# Antibody mutations at the surface of Sm D3

The target is small nuclear ribonucleoprotein Sm D3 from Stramenopiles: TVGVPISLLHEGEGRTVTVELKNGEVYRGHLAESEDSMNCQLSDVVLTQRDGQKAKLELVYVRGSQIKLVILPDILKNSPLLGKV

The starting antibody Fv is: VH: QVQLQQSGPRLVRPSQTLSLTCAISGDSVTADYVRWSWIRQSPSRGLEWLGRTEYDEEWFNDYAVSVKSRITVNPDTSRNQFTLQLNSVTPEDTALYYCARSDYYEDGERRHYFDYWGQGTLVTVSS VL: QSALTQPASVSGSPGQSITISCTGTSSDIGFSNLVNWYQQHPDKAPKVLLYEVSKRPSGVSSRFSGSKSGNTASLTISGLQAEDQADYHCSSPSVRLGRVFGGGTKLTVL

In silico complex, binder last:
């Protein structure tokens, strides 16, 4: 079932997003595809590890169960979907 | 206009290190959103991406799994170039080697292709 | 062994359309839309024809088109011309292997 957060995540497709994982890692990259389970396919990713070290990854699959927080572009803050929360 | 000029030896003996240089004009090796790659071509394997270097506040490298243990790609900002070092070569490393540029942009246009290539250097590995 | 599978050769007559396939896996072609196609004439470096499956850089003829379904990408050349005789290569990033290419397809214009 698609909830309001899932619908908003799909609006981020094609844009740069930031995904913080429960383990403290932060992935910033282009959201190519997102699934109803919150799994995300990211491209052109900068991974920032907990100690601040960075890596650049061309493709990453992030499992929704590991996600703590998703930060979407400011252009989406006026989305009708946010008004229904 | 961006141009990539390759140089380096054309014959390398087995077990030695293959070293090639790609000099850049019309762009900077530290250019934003740009990746600098080495790609080789052989009749048996076709085109094969070997690795890249890119600058984003610091240097990042990524290498193909098939060569990861033997390859280094080094930028040189003072000469505006980047180099390939491939250690412990065998005759299987005989190929036409290219350097190539690609860029990409966030939000809007994703242009993840090799838009400029060097002239190619045929490197033969044999006794 | 190329990570992406292309036919070794295809042929066609002037004015016809031909299609070249590029088959990978869910880790590359099936994972993202970052599929590129390159044309390579003898003794020349490859030149990009399509990026992101179907987009054409400035200066590339609209006779070249692309598509993707599942793990297979396709390049279609319509209105075949003698100068289209060349090698054609597909490419995609891979979650597992880095950036990969197909083995290449030689197009002969009869």
């Amino acid at each position: 079932t698609v909830g309001v957060p899932i619908s908003l995540l799909h609006e981020g497709e094609g844009r740069t997003v930031t995904v913080e994982l429960k383990n403290g890692e932060v992935y910033r990259g282009h959201l190519a595809e997102s699934e109803d389970s919150m799994n995300c396919q990211l491209s052109d990713v900068v991974l920032t590890q907990r100690d601040g070290q960075k890596a650049k990854l061309e493709l990453v699959y992030v499992r929704g169960s590991q996600i703590k927080l998703v930060i979407l572009p400011d252009i989406l803050k006026n989305s009708p979907l946010l008004g229904k929360v | 206009q961006v141009q990539l000029q390759q140089s380096g030896p054309r014959l390398v003996r087995p077990s030695q290190t293959l070293s090639l240089t790609c000099a850049i004009s019309g762009d900077s090796v530290t250019a934003d959103y740009v990746r600098w790659s080495w790609i080789r071509q052989s009749p048996s394997r076709g085109l094969e991406w070997l690795g890249r270097t890119e600058y984003d506040e610091e240097w990042f490298n990524d290498y193909a799994v098939s060569v990861k243990s033997r390859i280094t790609v080094n930028p040189d900002t003072s000469r505006n170039q980047f180099t390939l070092q491939l250690n412990s070569v065998t005759p299987e490393d005989t190929a036409l080697y290219y350097c190539a540029r690609s860029d990409y942009y966030e939000d809007g246009e994703r242009r993840h292709y090799f838009d400029y290539w060097g002239q190619g250097t045929l490197v033969t590995v044999s006794s | 062994q190329s990570a992406l599978t292309q036919p070794a050769s295809v042929s066609g007559s002037p004015g016809q359309s031909i299609t070249i396939s590029c088959t990978g896996t869910s880790s590359d072609i099936g994972f993202s839309n970052l599929v590129n196609w390159y044309q390579q004439h003898p003794d020349k470096a490859p030149k990009v024809l399509l990026y992101e499956v179907s987009k054409r850089p400035s200066g590339v003829s609209s006779r070249f088109s692309g598509s993707k379904s599942g793990n297979t990408a396709s390049l279609t050349i319509s209105g075949l011309q003698a100068e289209d005789q060349a090698d054609y290569h597909c490419s995609s990033p891979s979650v597992r292997l880095g950036r990969v290419f197909g083995g290449g397809t030689k197009l002969t214009v009869l």

The site lies mostly on target strands. The heavy chain meets Asp44, Lys56 and their neighbors, the light chain covers Gln41, Leu59 and Tyr61, and both reach Glu58. Numbering runs sequentially along each chain.

All structures and binding effects here are computed, and none is measured. Each mutant is made from and compared with the template, the best design so far.

## Heavy-chain F60D + light-chain L34Y

Q: What happens when heavy-chain F60D and light-chain L34Y are combined?

A: The calculation strongly disfavors the pair. In the template, CDR-H2 Phe60 lies against target Lys54, Ala55 and Lys56, while CDR-L1 Leu34 grazes target Ser43 and Leu59. The mutant cannot be placed reliably. Losing the aromatic surface may be costly, but the two effects are not separated.

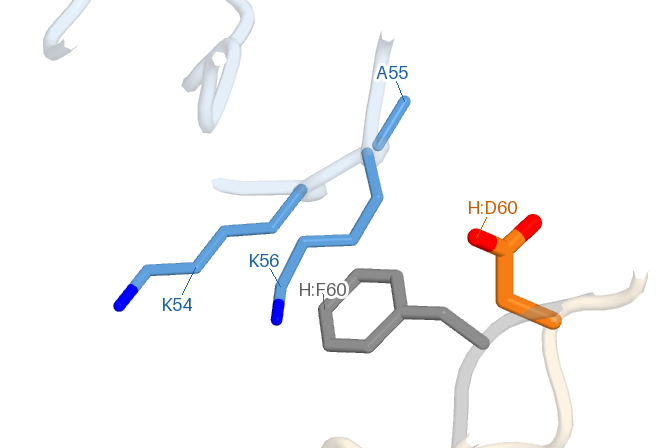
Heavy-chain F60D beside target Lys54, Ala55 and Lys56, with the old side chain gray, the new one orange and the target residues blue. Here and below, any dashes link polar atoms that lie close in one sampled model; only those that persist from model to model count as bonds in the text.

## Heavy-chain D103I + light-chain S32F

Q: How does heavy-chain D103I + light-chain S32F fare?

A: This mutant is favored and becomes the template. In CDR-L1, Ser32 only skims target Leu59, whereas Phe32 rests against both Gln41 and Leu59, though neighboring light-chain Phe31 loses some packing. CDR-H3 position 103 makes no lasting target contact before or after. The new ring is the likelier contributor, although this pair alone cannot establish that.

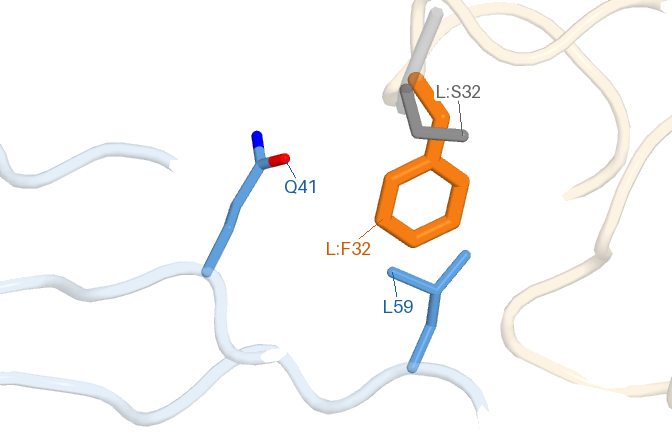
Light-chain S32F near target Gln41 and Leu59, with the old binder superposed on the new pose.

## Light-chain P93Y

Q: What does light-chain P93Y do in CDR-L3?

A: It is favored by the calculation and carried forward. Pro93 contacts target Leu59, and Tyr93 extends to target Glu58 as well. Light-chain Phe31 also regains contact with target Tyr61. The larger side chain probably fills this part of the interface better.

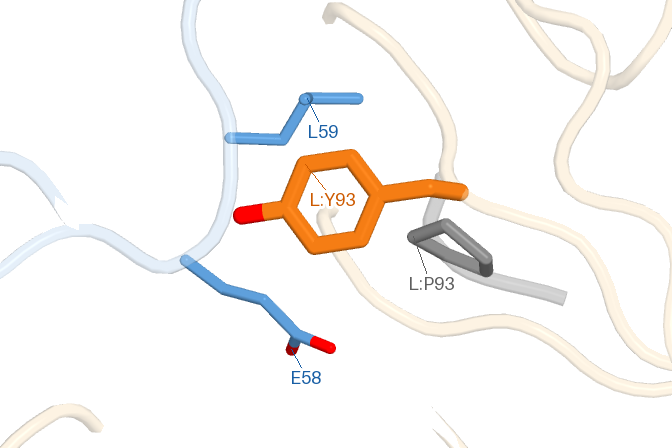
Light-chain P93Y with target Glu58 and Leu59.

## Heavy-chain R35Y + light-chain F31R

Q: What follows from heavy-chain R35Y + light-chain F31R?

A: The combination is heavily disfavored. In CDR-H1, Tyr35 offers a hydrogen bond to target Asp44 in place of arginine's salt bridge, and no longer leans on target Glu58. In CDR-L1, Arg31 only brushes target Gln41 and Tyr61, where Phe31 sits against Tyr61. Lost charge pairing and lost aromatic packing could both contribute.

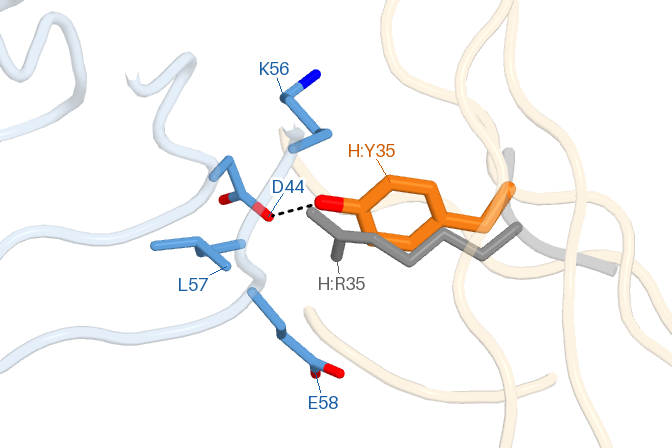
Heavy-chain R35Y among target Asp44, Lys56, Leu57 and Glu58.

## Heavy-chain R110N

Q: How does CDR-H3 respond to heavy-chain R110N?

A: The calculation disfavors it by a wide margin. Arg110 forms a salt bridge with target Asp44 and a hydrogen bond with His30. Asn110 still lies against His30 and hydrogen-bonds to target Ser43 and Asp44, but these neutral contacts apparently cannot replace those of the long, charged arginine.

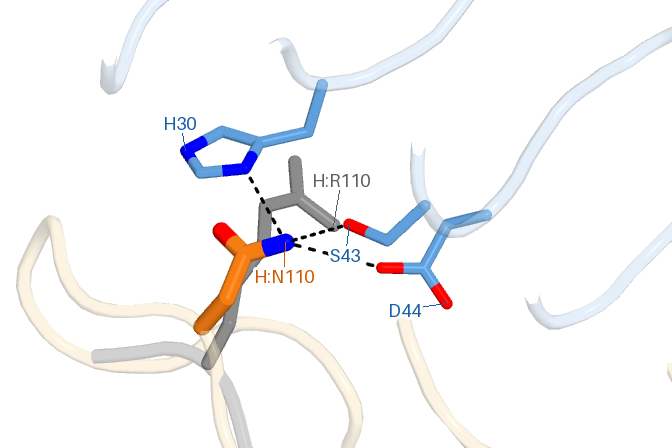
Heavy-chain R110N with target His30, Ser43 and Asp44.

## Light-chain L34M

Q: What is the effect of light-chain L34M in CDR-L1?

A: The mutation is favored and joins the template. Both leucine and methionine sit against target Leu59, so the contacts do not explain the gain. Flexible, unbranched methionine may simply fit that nonpolar surface more comfortably.

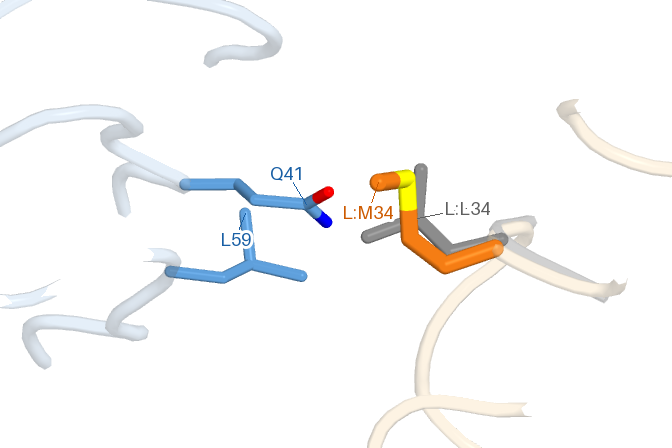
Light-chain L34M beside target Gln41 and Leu59.

## Heavy-chain Y104R

Q: How does heavy-chain Y104R in CDR-H3 compare with the template?

A: It is strongly disfavored. Tyr104 lies against target Asp44 and hydrogen-bonds to Lys56. Arg104 gains a salt bridge to Asp44, but loses that hydrogen bond and puts positive charge near Lys56. Heavy-chain Arg52 and Arg110 lose hydrogen bonds too. With opposite target charges so close, attracting one plausibly means repelling the other.

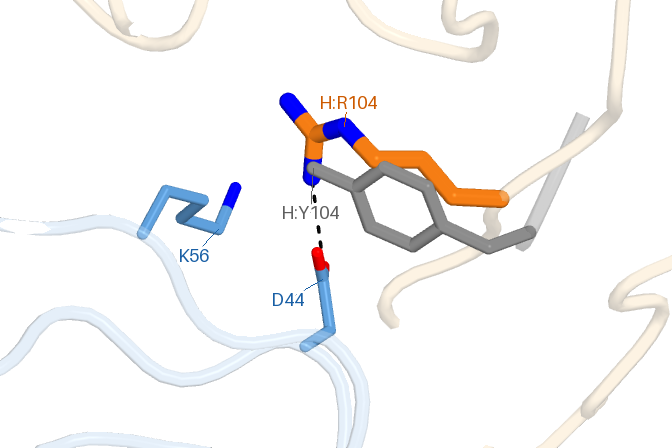
Heavy-chain Y104R with target Asp44 and Lys56.

## Heavy-chain Y104N + light-chain Y93L

Q: What comes of heavy-chain Y104N + light-chain Y93L?

A: The calculation sharply disfavors this mutant. Asn104 hydrogen-bonds to target Asp44 but lacks tyrosine's bond to Lys56, and heavy-chain Arg52 and Arg110 again lose hydrogen bonds. Leu93 keeps contact with target Glu58 and Leu59. The parallel with Y104R points toward position 104, without clearing Y93L.

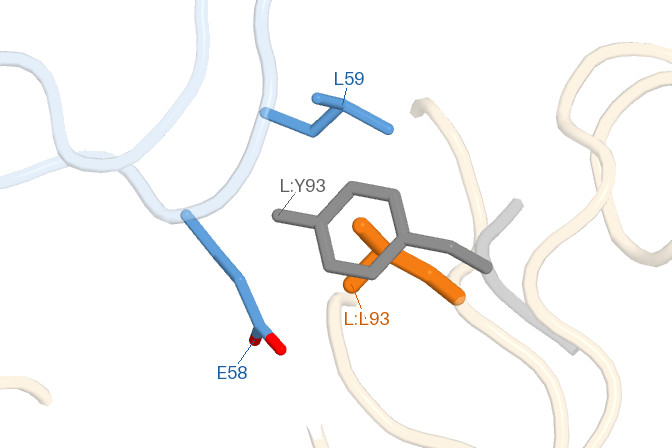
Light-chain Y93L next to target Glu58 and Leu59.

## Heavy-chain R35K

Q: What does the charge-conserving heavy-chain R35K do?

A: It is disfavored. Lys35 keeps the salt bridge to target Asp44 but gives up packing against target Glu58, which also loses its salt bridge to heavy-chain Arg52. Arginine's broad, flat tip seems to matter here along with its charge.

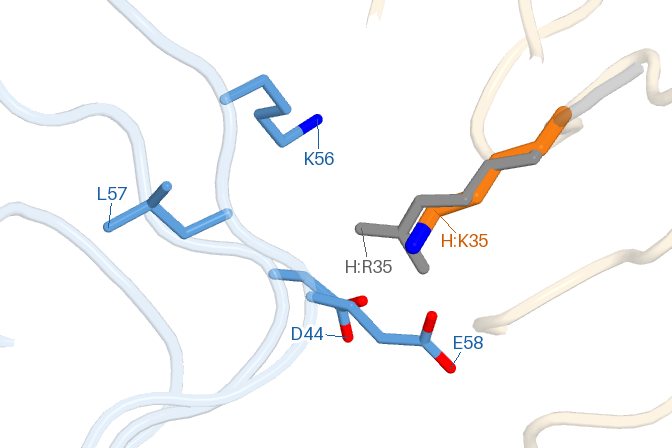
Heavy-chain R35K among target Asp44, Lys56, Leu57 and Glu58.

## Light-chain F32S

Q: What happens when light-chain F32S restores the starting residue?

A: The reversal is disfavored by the calculation, so Phe32 stays. In this template its ring covers target Gln41, Leu59, Val60 and Tyr61, while serine scarcely reaches Gln41 and Leu59. Because heavy-chain Ile103 is unchanged, this mutant isolates a predicted benefit of Phe32, probably from the surface it buries.

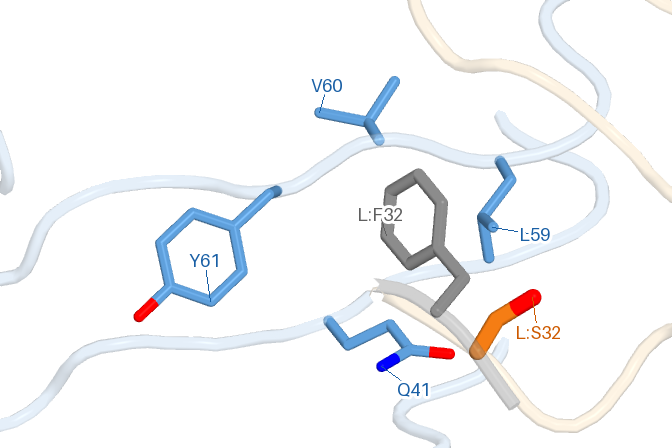
Light-chain F32S with target Gln41, Leu59, Val60 and Tyr61.

## Heavy-chain D56Q

Q: How does heavy-chain D56Q in CDR-H2 turn out?

A: The calculation disfavors it. The aspartate's salt bridge with target Lys56 becomes a hydrogen bond from glutamine, and heavy-chain His112 loses contact with target Glu58. The lysine appears to prefer a charged partner.

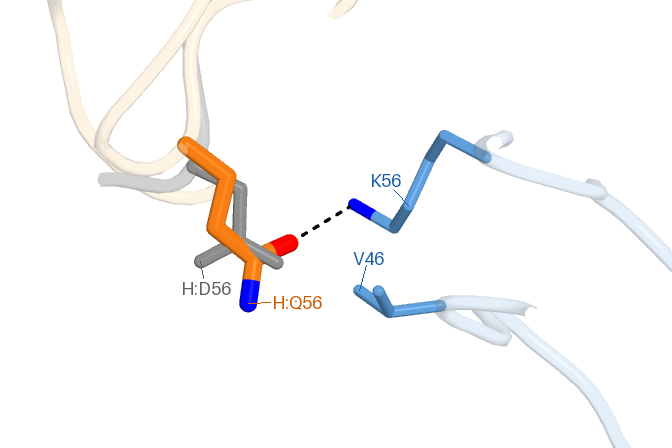
Heavy-chain D56Q near target Val46 and Lys56.

## Heavy-chain F60N + light-chain N33L

Q: What is the result of heavy-chain F60N + light-chain N33L?

A: This pair is strongly disfavored. It removes the ring lying along target Lys54 to Lys56, as well as a CDR-L1 asparagine that hardly meets target Glu33. No dependable bound structure emerges, so suspicion falls on F60N only because Phe60 has more contact to lose.

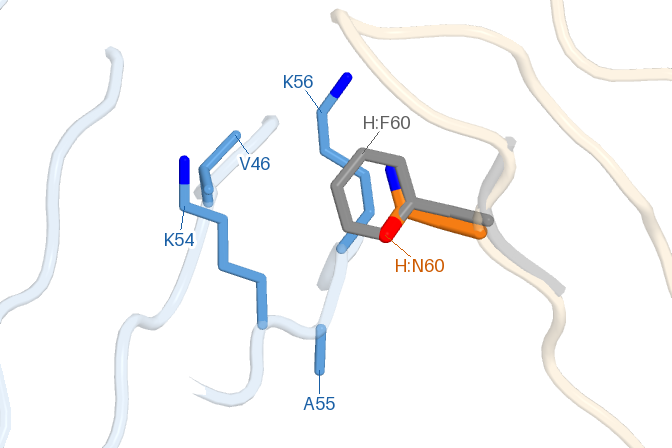
Heavy-chain F60N with target Val46, Lys54, Ala55 and Lys56, the mutant superposed on the template's pose.

## Heavy-chain F60L + R110S

Q: Where does heavy-chain F60L + R110S stand?

A: It is disfavored by a large margin. Leu60 touches target Val46, Lys54 and Lys56 but leaves Ala55. Ser110 holds no stable contact, giving up arginine's links to target His30 and Asp44. Given R110N, that loss could be explanation enough, so the effect of leucine alone remains open.

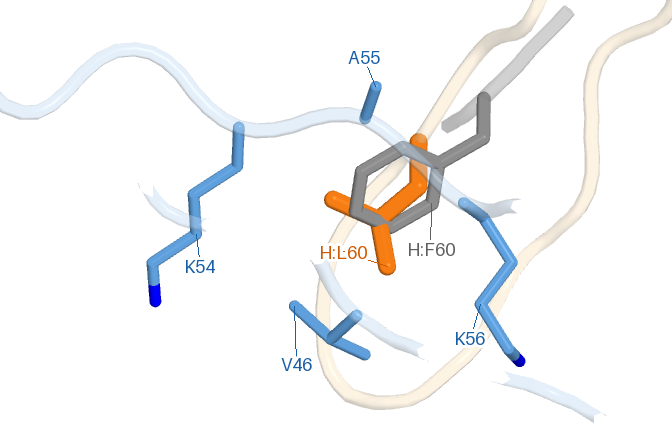
Heavy-chain F60L beside target Val46, Lys54, Ala55 and Lys56.

## Heavy-chain E58Q

Q: What is the effect of heavy-chain E58Q in CDR-H2?

A: The calculation is essentially indifferent, and the template stays. Glutamate and glutamine both merely graze target Lys54, suggesting that this peripheral charge contributes little.

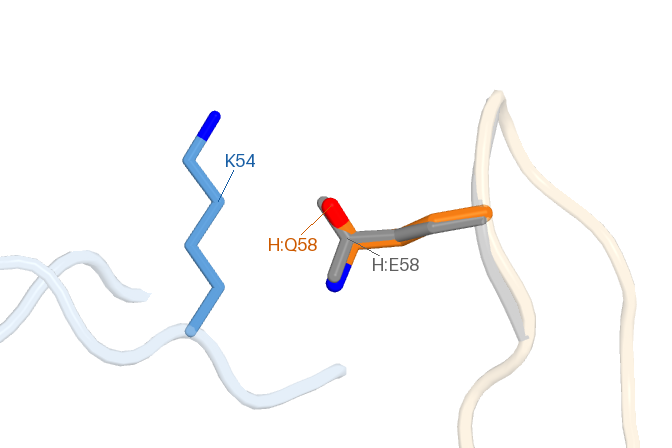
Heavy-chain E58Q near target Lys54.

## Heavy-chain R35S + F60E

Q: How do heavy-chain R35S and F60E fare together?

A: They are heavily disfavored. The mutations remove both the arginine paired with target Asp44 and the ring lying along target Lys54 to Lys56. Glutamate might seem suited to those lysines, but the bound arrangement is too uncertain to show any pairing. Either mutation could be responsible.

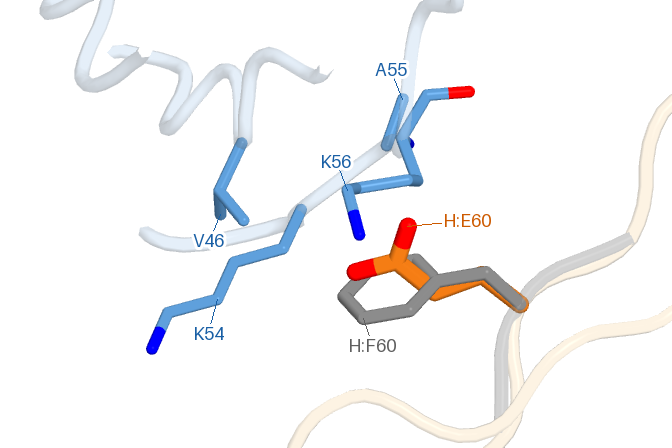
Heavy-chain F60E with target Val46, Lys54, Ala55 and Lys56, the mutant overlaid on the template's pose.

## Heavy-chain E54Q

Q: What is the effect of heavy-chain E54Q in CDR-H2?

A: The calculation strongly disfavors it. Gln54 still lies against target Lys56, but the salt bridge is gone, as is the hydrogen bond from heavy-chain Tyr104 to that lysine. Since glutamine is nearly the same shape as glutamate, charge is probably what counts.

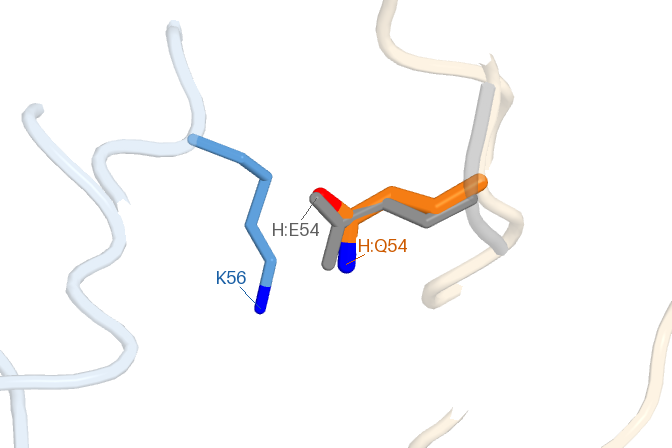
Heavy-chain E54Q beside target Lys56.

## The resulting design

The best design overall carries heavy-chain D103I and light-chain S32F + L34M + P93Y: VH: QVQLQQSGPRLVRPSQTLSLTCAISGDSVTADYVRWSWIRQSPSRGLEWLGRTEYDEEWFNDYAVSVKSRITVNPDTSRNQFTLQLNSVTPEDTALYYCARSIYYEDGERRHYFDYWGQGTLVTVSS VL: QSALTQPASVSGSPGQSITISCTGTSSDIGFFNMVNWYQQHPDKAPKVLLYEVSKRPSGVSSRFSGSKSGNTASLTISGLQAEDQADYHCSSYSVRLGRVFGGGTKLTVL

The calculation strongly favors it over the start, and its interface is predicted with confidence.

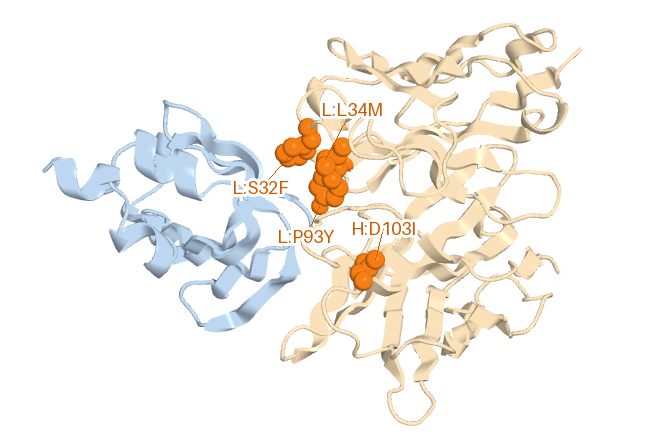
The whole final complex, with the target pale blue, the binder pale orange and side chains that differ from the start as orange spheres.

## What Sm D3 wants from a binder

Around target Leu59, the predictions favor large aromatic or nonpolar side chains: light-chain Phe32, Met34 and Tyr93. They also appear to favor heavy-chain Phe60 along target Lys54 to Lys56 and light-chain Phe31 against target Tyr61, though neither is mutated alone.

Elsewhere they favor closely matched charges. Target Lys56 takes heavy-chain Glu54 and Asp56, plus a hydrogen bond from Tyr104. Target Asp44 takes heavy-chain Arg35 and Arg110. Target Glu58 pairs with heavy-chain Arg52 and light-chain Arg99, and heavy-chain His112 touches both target acids, although these three positions are not varied.

The predictions argue against neutralizing the acids around target Lys56, adding positive charge at heavy-chain position 104, replacing heavy-chain Arg35 or Arg110 with shorter side chains, or shrinking light-chain Phe32 to serine.